Biochemist: This site on a Moraxella arylsulfatase mixes nonpolar side chains on strands with acidic and aromatic ones in loops. How does a binder cover the greasy parts without stranding charges away from water?

The target sequence is: MNAITEVHSIADVELMLPNLGYVAGDADGIVTIGGVPARREMVVFNMDLSVHSRFYSLDNGHYLINNLDPNQQYLIMARDLPPSDGVERYEPATWDYVTPMSDKTQAEQMELWQSWQT

The starting minibinder is: NEDVEDDTGTPEGLKYALKRLPYFLLKILLSDAPVEVKEKKLKRLKKKYEKYKKKIAEFGLSPSSPQGKSLRMAKLIINKVERVLEEEKRAQ

Structural biologist: All structures and binding effects here are computed, with no measurement behind them. Binder helix 1 lays L26 and L30 across the target's strands, with Y23 and F24 near target Y90. Helix 3 meets the target's loops at L49 and Y97. Each variant is compared with the parent, the best design so far.

Biochemist: What does L30D do?

Structural biologist: It is predicted to destabilize the complex severely. Binder L30 rests on target V43, F45, M77 and R79, and the variant has no reliable bound position. Aspartate probably pays too much to shed its water on this largely nonpolar patch.

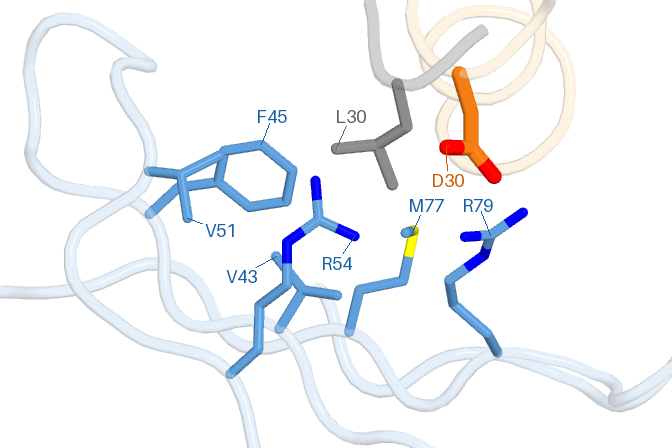
L30D is overlaid on the parent's pose, with the old side chain gray, the new one orange, and target residues including V43, F45 and M77 blue. In every panel, a dashed line is a polar contact in that particular model; the description keeps to bonds found in a majority of the models.

Biochemist: And R72H, in helix 3?

Structural biologist: Predicted binding is improved, and this becomes the parent. The arginine has no lasting partner and the histidine only grazes target Y97, so the contacts hardly explain the gain.

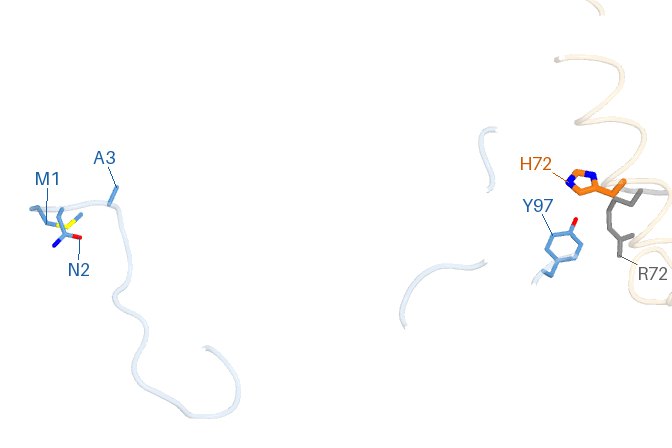
R72H is shown with target M1, N2, A3 and Y97.

Biochemist: How about Y23R/L29T/L76M?

Structural biologist: It is predicted to bind much more weakly, and its placement is uncertain. Binder Y23 normally lies against target M77, while both leucines brush target L49. Trading the ring for a charge may be costly, but the three effects cannot be separated.

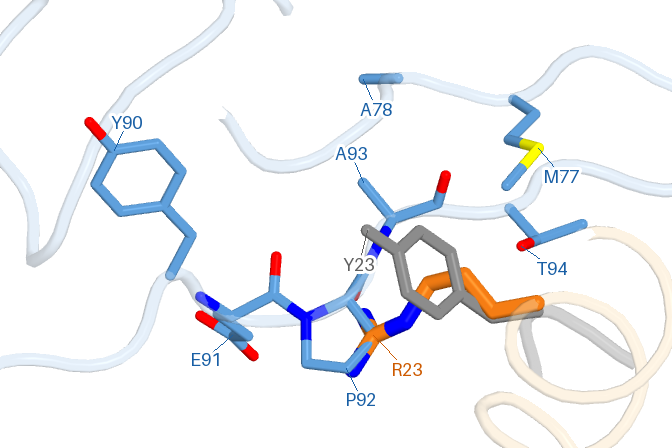
Y23R is overlaid on the parent's pose near target M77, Y90 and P92.

Biochemist: What happens with N1F/L29I/K69R?

Structural biologist: Predicted binding is reduced. Binder I29 settles against target F45 and L49, and binder K80 gains a hydrogen bond to the target's M47 backbone. However, binder I77 leaves target L49, and positions 1 and 69 lose their faint contacts. Added packing in one place need not mean a net gain.

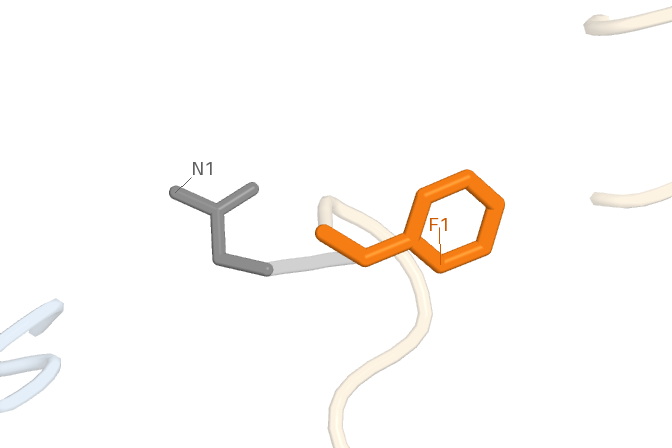
N1F is shown with the parent overlaid on the new pose and no target residue nearby.

Biochemist: What about L26M?

Structural biologist: It is predicted to be very harmful, leaving no dependable pose. Binder L26 sits among target F45, L75 and M77. Methionine is nonpolar too, so leucine's compact, branched shape seems to matter.

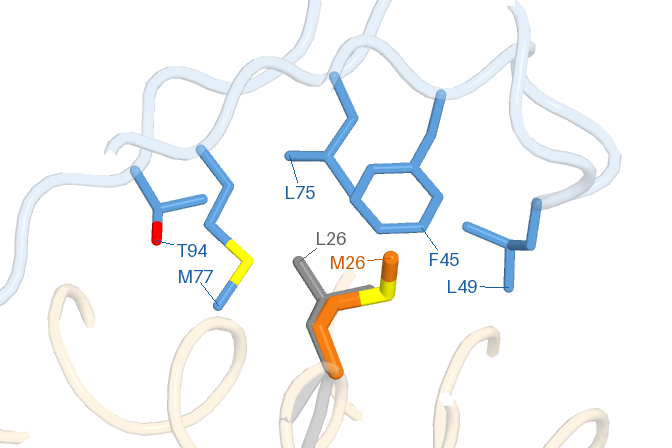
L26M is overlaid on the parent's pose near target F45, L75 and M77.

Biochemist: And N1Q/Y23F/K80V?

Structural biologist: Predicted binding is greatly reduced, and the new contacts are unclear. In the parent, N1 skims target Y90, Y23 meets target M77, and K80 lies along target L49. The missing tyrosine hydroxyl or the loss of lysine's long chain could each contribute.

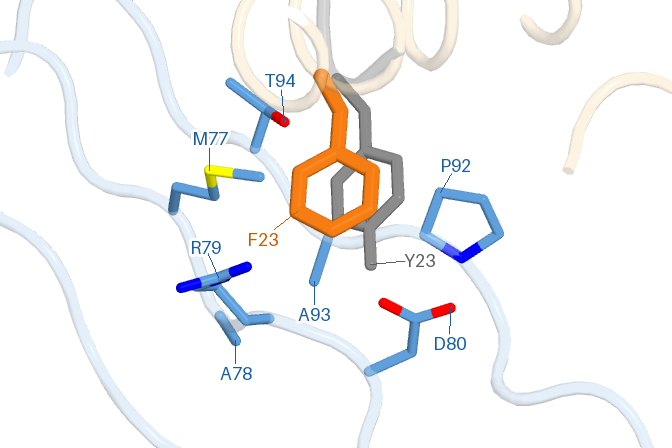
Y23F is overlaid on the parent's pose near target M77, R79 and P92.

Biochemist: How does L26Y/L30R/K80N fare?

Structural biologist: It is predicted to destabilize the complex badly, with no clear docking arrangement. Both leucines over target F45 and M77 give way to larger, more polar groups, and the side chain beside target L49 shortens. Crowding and buried polarity are plausible causes.

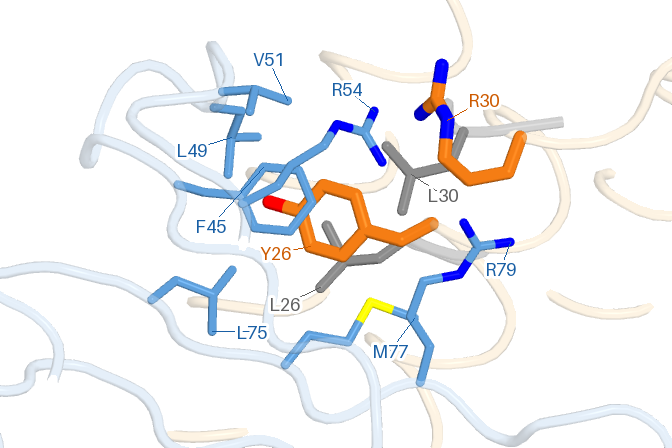
L30R and L26Y are overlaid on the parent's pose near target F45, L75, M77 and R79.

Biochemist: What does K54A do?

Structural biologist: Predicted binding is essentially unchanged, and the parent stays. Neither side chain at this helix 2 position keeps contact with the target.

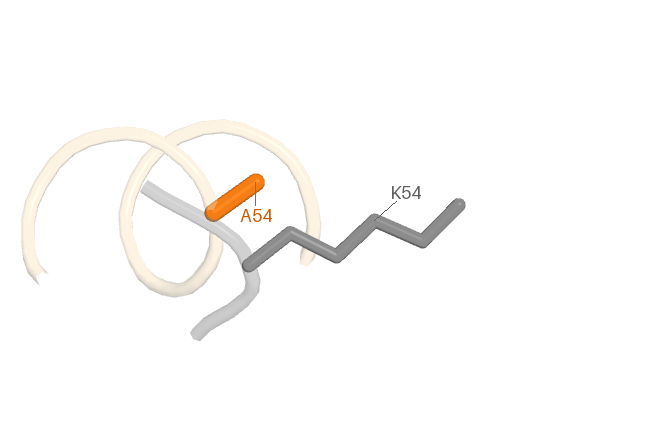
K54A is shown with no target residue close enough to draw.

Biochemist: And E36P/S70G/L76K?

Structural biologist: This set is predicted to stabilize the complex, and all three carry forward. Where binder L76 only brushes target L49, lysine forms a salt bridge with target D96 and a hydrogen bond to Y97. Position 36 makes no steady contact, and G70 gives up serine's light touch on target D96. Binder H72 and Y23 gain hydrogen bonds to target Y97 and E88 respectively, while binder M73 leaves Y97. The charge pairing may help, though no variant isolates it.

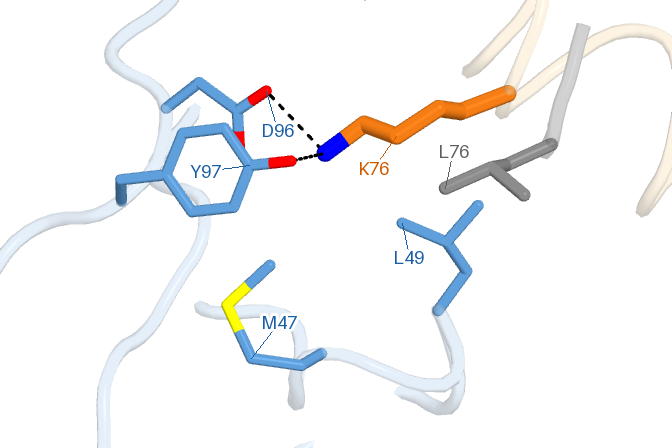
L76K is shown with target M47, L49, D96 and Y97.

Biochemist: What about K80T on that parent?

Structural biologist: It is predicted to bind far more weakly, with no trustworthy pose. Binder K80 leans on target L49 and hydrogen bonds to the backbone of target D48. Lysine offers a nonpolar stem with a polar tip, and threonine is probably too short to do both jobs.

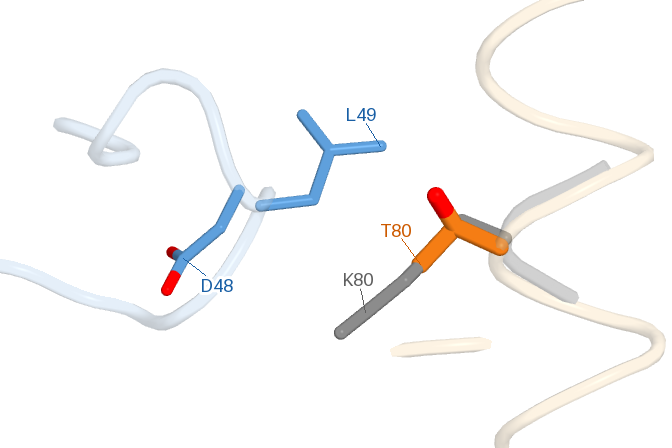
K80T is shown with target D48 and L49.

Biochemist: And L26V/L30E/H72V?

Structural biologist: The combination is predicted to be very harmful, and its pose is unresolved. Over target F45 and M77, it shortens one leucine and swaps the other for an acid. It also removes the histidine that hydrogen bonds to target Y97, so the blame may be shared.

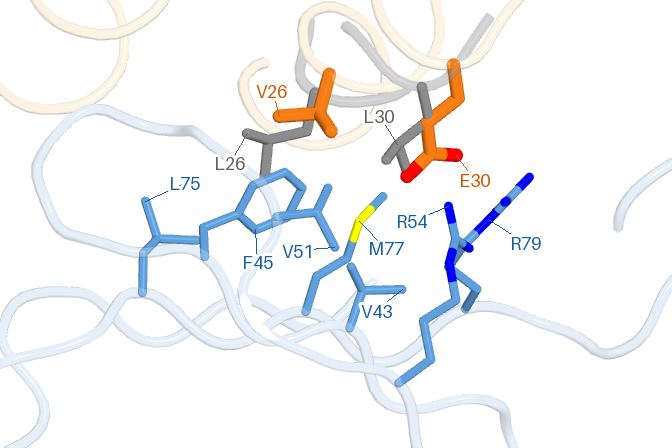
L30E and L26V are overlaid on the parent's pose near target V43, F45 and M77.

Biochemist: What happens with K19N/L30Y/H72L?

Structural biologist: Predicted binding is sharply reduced, and the binder cannot be placed reliably. Parent K19 only skims target P92 and T94. Likelier causes are a tyrosine too bulky for leucine's spot by target V43 and F45, or the lost hydrogen bond to target Y97.

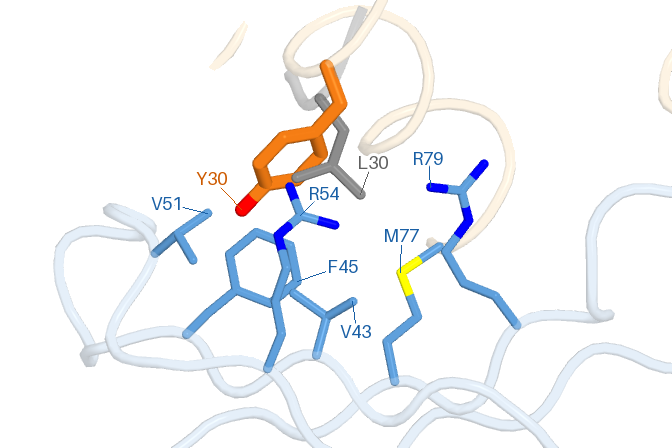
L30Y is overlaid on the parent's pose near target V43, F45 and R79.

Biochemist: How about N1M/K27H/M73Y?

Structural biologist: It is predicted to destabilize the complex greatly, leaving the new contacts uncertain. Binder K27 forms a salt bridge with target E88, which N1 merely grazes, and binder M73 fits against target L75, T94 and D96. A mostly neutral histidine would weaken that bridge, and a rigid ring may not fit where methionine bends.

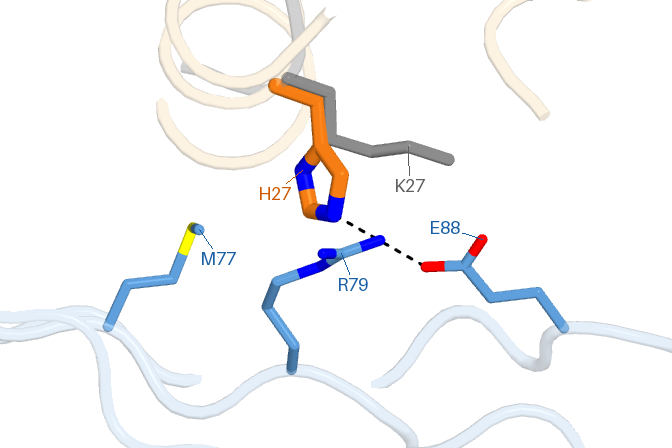
K27H is shown with target M77, R79 and E88.

Biochemist: And P22M/K54A/G70S?

Structural biologist: This variant is predicted to bind more tightly and becomes the parent. Binder P22 scarcely reaches target T94, whereas methionine lies against T94 and D96. The restored S70 hydrogen bonds to target D96. Binder K19 and K69 gain hydrogen bonds with target T94 and Y97 respectively, although Y23 loses target R79 and E88. K54A alone appears harmless, so positions 22 and 70 are the likelier contributors.

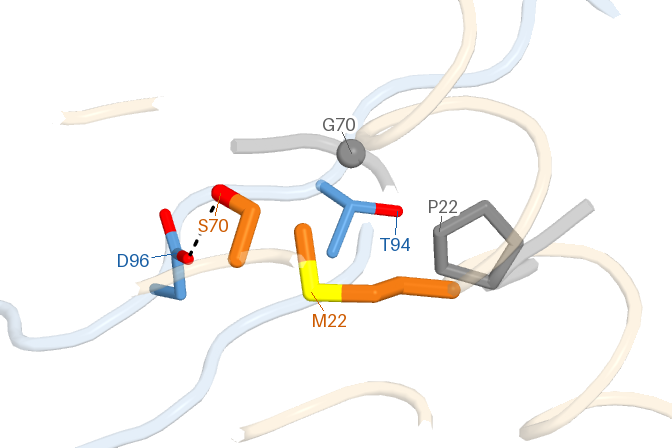
P22M and G70S are shown with target T94 and D96.

Biochemist: What does M22D/Y23R/K80R do?

Structural biologist: Predicted binding is greatly reduced. Binder D22 puts a negative charge beside target D96, probably replacing packing with repulsion. Binder R23 gains a salt bridge to target E91 and a hydrogen bond to the P92 backbone, but lacks tyrosine's contact with target M77. Binder R80 still rests on target L49.

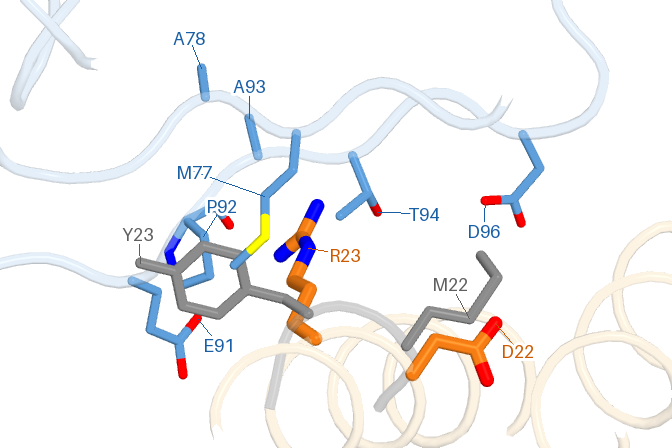
Y23R and M22D are shown with target M77, E91, P92 and D96.

Biochemist: And L26Q/K69Y/K76M?

Structural biologist: It is predicted to bind much more weakly, without a settled pose. Glutamine brings a polar amide to target F45, L75 and M77, probably a poor match. Methionine cannot supply K76's hydrogen bond to the target's M47 backbone, and replacing K69 may disturb its fit against target Y97.

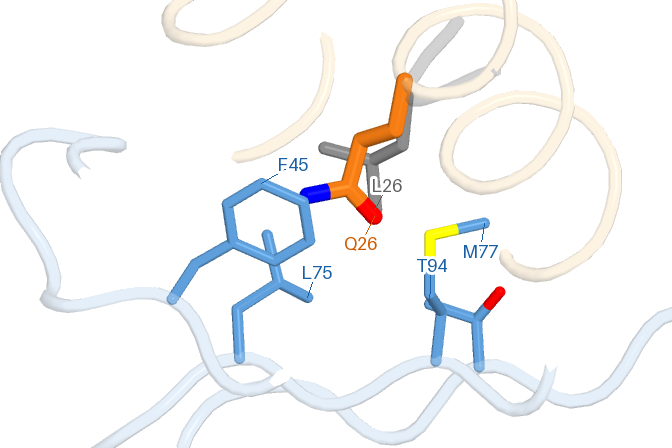
L26Q is overlaid on the parent's pose near target F45, L75 and M77.

Biochemist: What about Y23L/L29V/L30Y?

Structural biologist: It is predicted to be highly harmful, and no convincing pose emerges. It removes the ring lying on target M77 and P92, trims a marginal contact, and adds a ring by target V43 and F45. Broadly hydrophobic character apparently cannot replace the proper shapes.

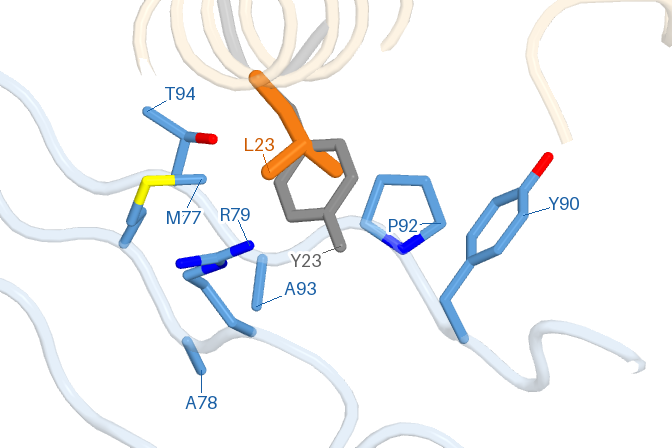
Y23L is overlaid on the parent's pose near target M77, Y90 and P92.

Biochemist: How does R20L/K69I/S70N fare?

Structural biologist: It is predicted to destabilize the complex substantially. Binder L20 and I69 still meet target P92 and Y97, but the hydrogen bonds from positions 69 and 70 to target Y97 and D96 disappear. Binder M22 also loses target T94, and M73 loses target M47 and L75, suggesting a wider loosening.

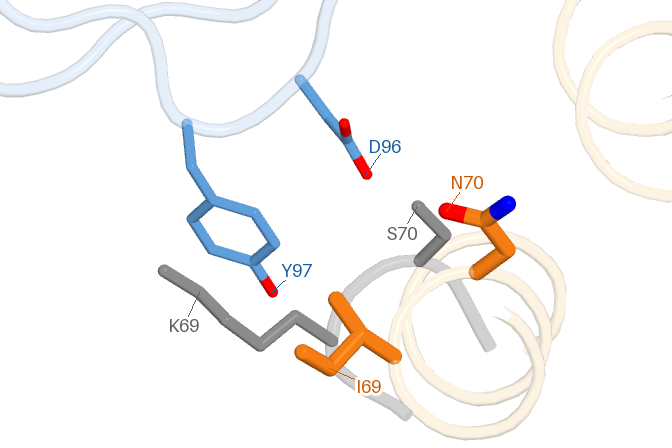
K69I and S70N are shown with target D96 and Y97.

Biochemist: And E2Y/Y23Q/F24G?

Structural biologist: Predicted binding is much reduced. Binder Q23 only brushes target M77, P92 and their neighbours, while glycine abandons F24's contacts with target Y90 and P92 and may loosen the helix. Binder K19 loses its hydrogen bond to the target's T94 backbone. Position 2 has no stable partner either way.

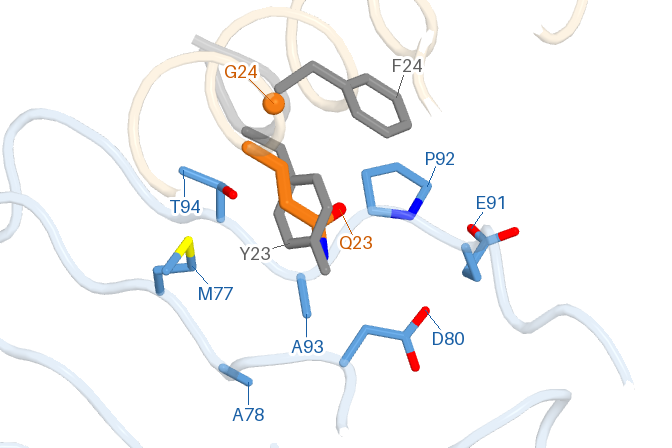
Y23Q and F24G are shown with target M77, P92 and T94.

Biochemist: Which design ranks best overall?

Structural biologist: The one carrying P22M/E36P/K54A/R72H/L76K. It is predicted to bind far more tightly than the start, with a confidently modelled interface.

Its sequence is: NEDVEDDTGTPEGLKYALKRLMYFLLKILLSDAPVPVKEKKLKRLKKKYEKYKAKIAEFGLSPSSPQGKSLHMAKKIINKVERVLEEEKRAQ

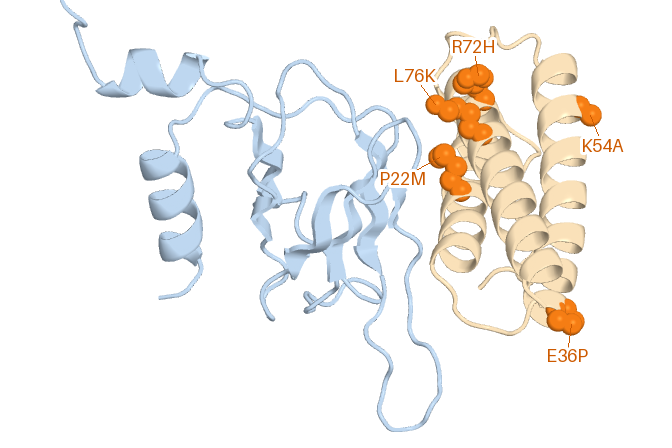
The whole complex shows the target in pale blue, the binder in pale orange, and side chains differing from the start as orange spheres.

Biochemist: So what does this target want from a binder?

Structural biologist: The predictions favor leucines at binder positions 26 and 30, covering the target's strands around V43, F45, L75 and M77. They also favor a long side chain such as lysine at 80, beside target L49. Single mutations support all three choices.

Evidence from combined mutations is less direct. It favors binder Y23 and F24 over target M77, Y90 and P92, and flexible methionines at 22 and 73. Around these, binder K19, K69, S70 and K76 offer polar contacts to target T94, D96, Y97 and the M47 backbone. The predictions argue against charge or altered shape at the two leucines, shortening position 80, stripping the aromatic pair, and placing an acid next to target D96.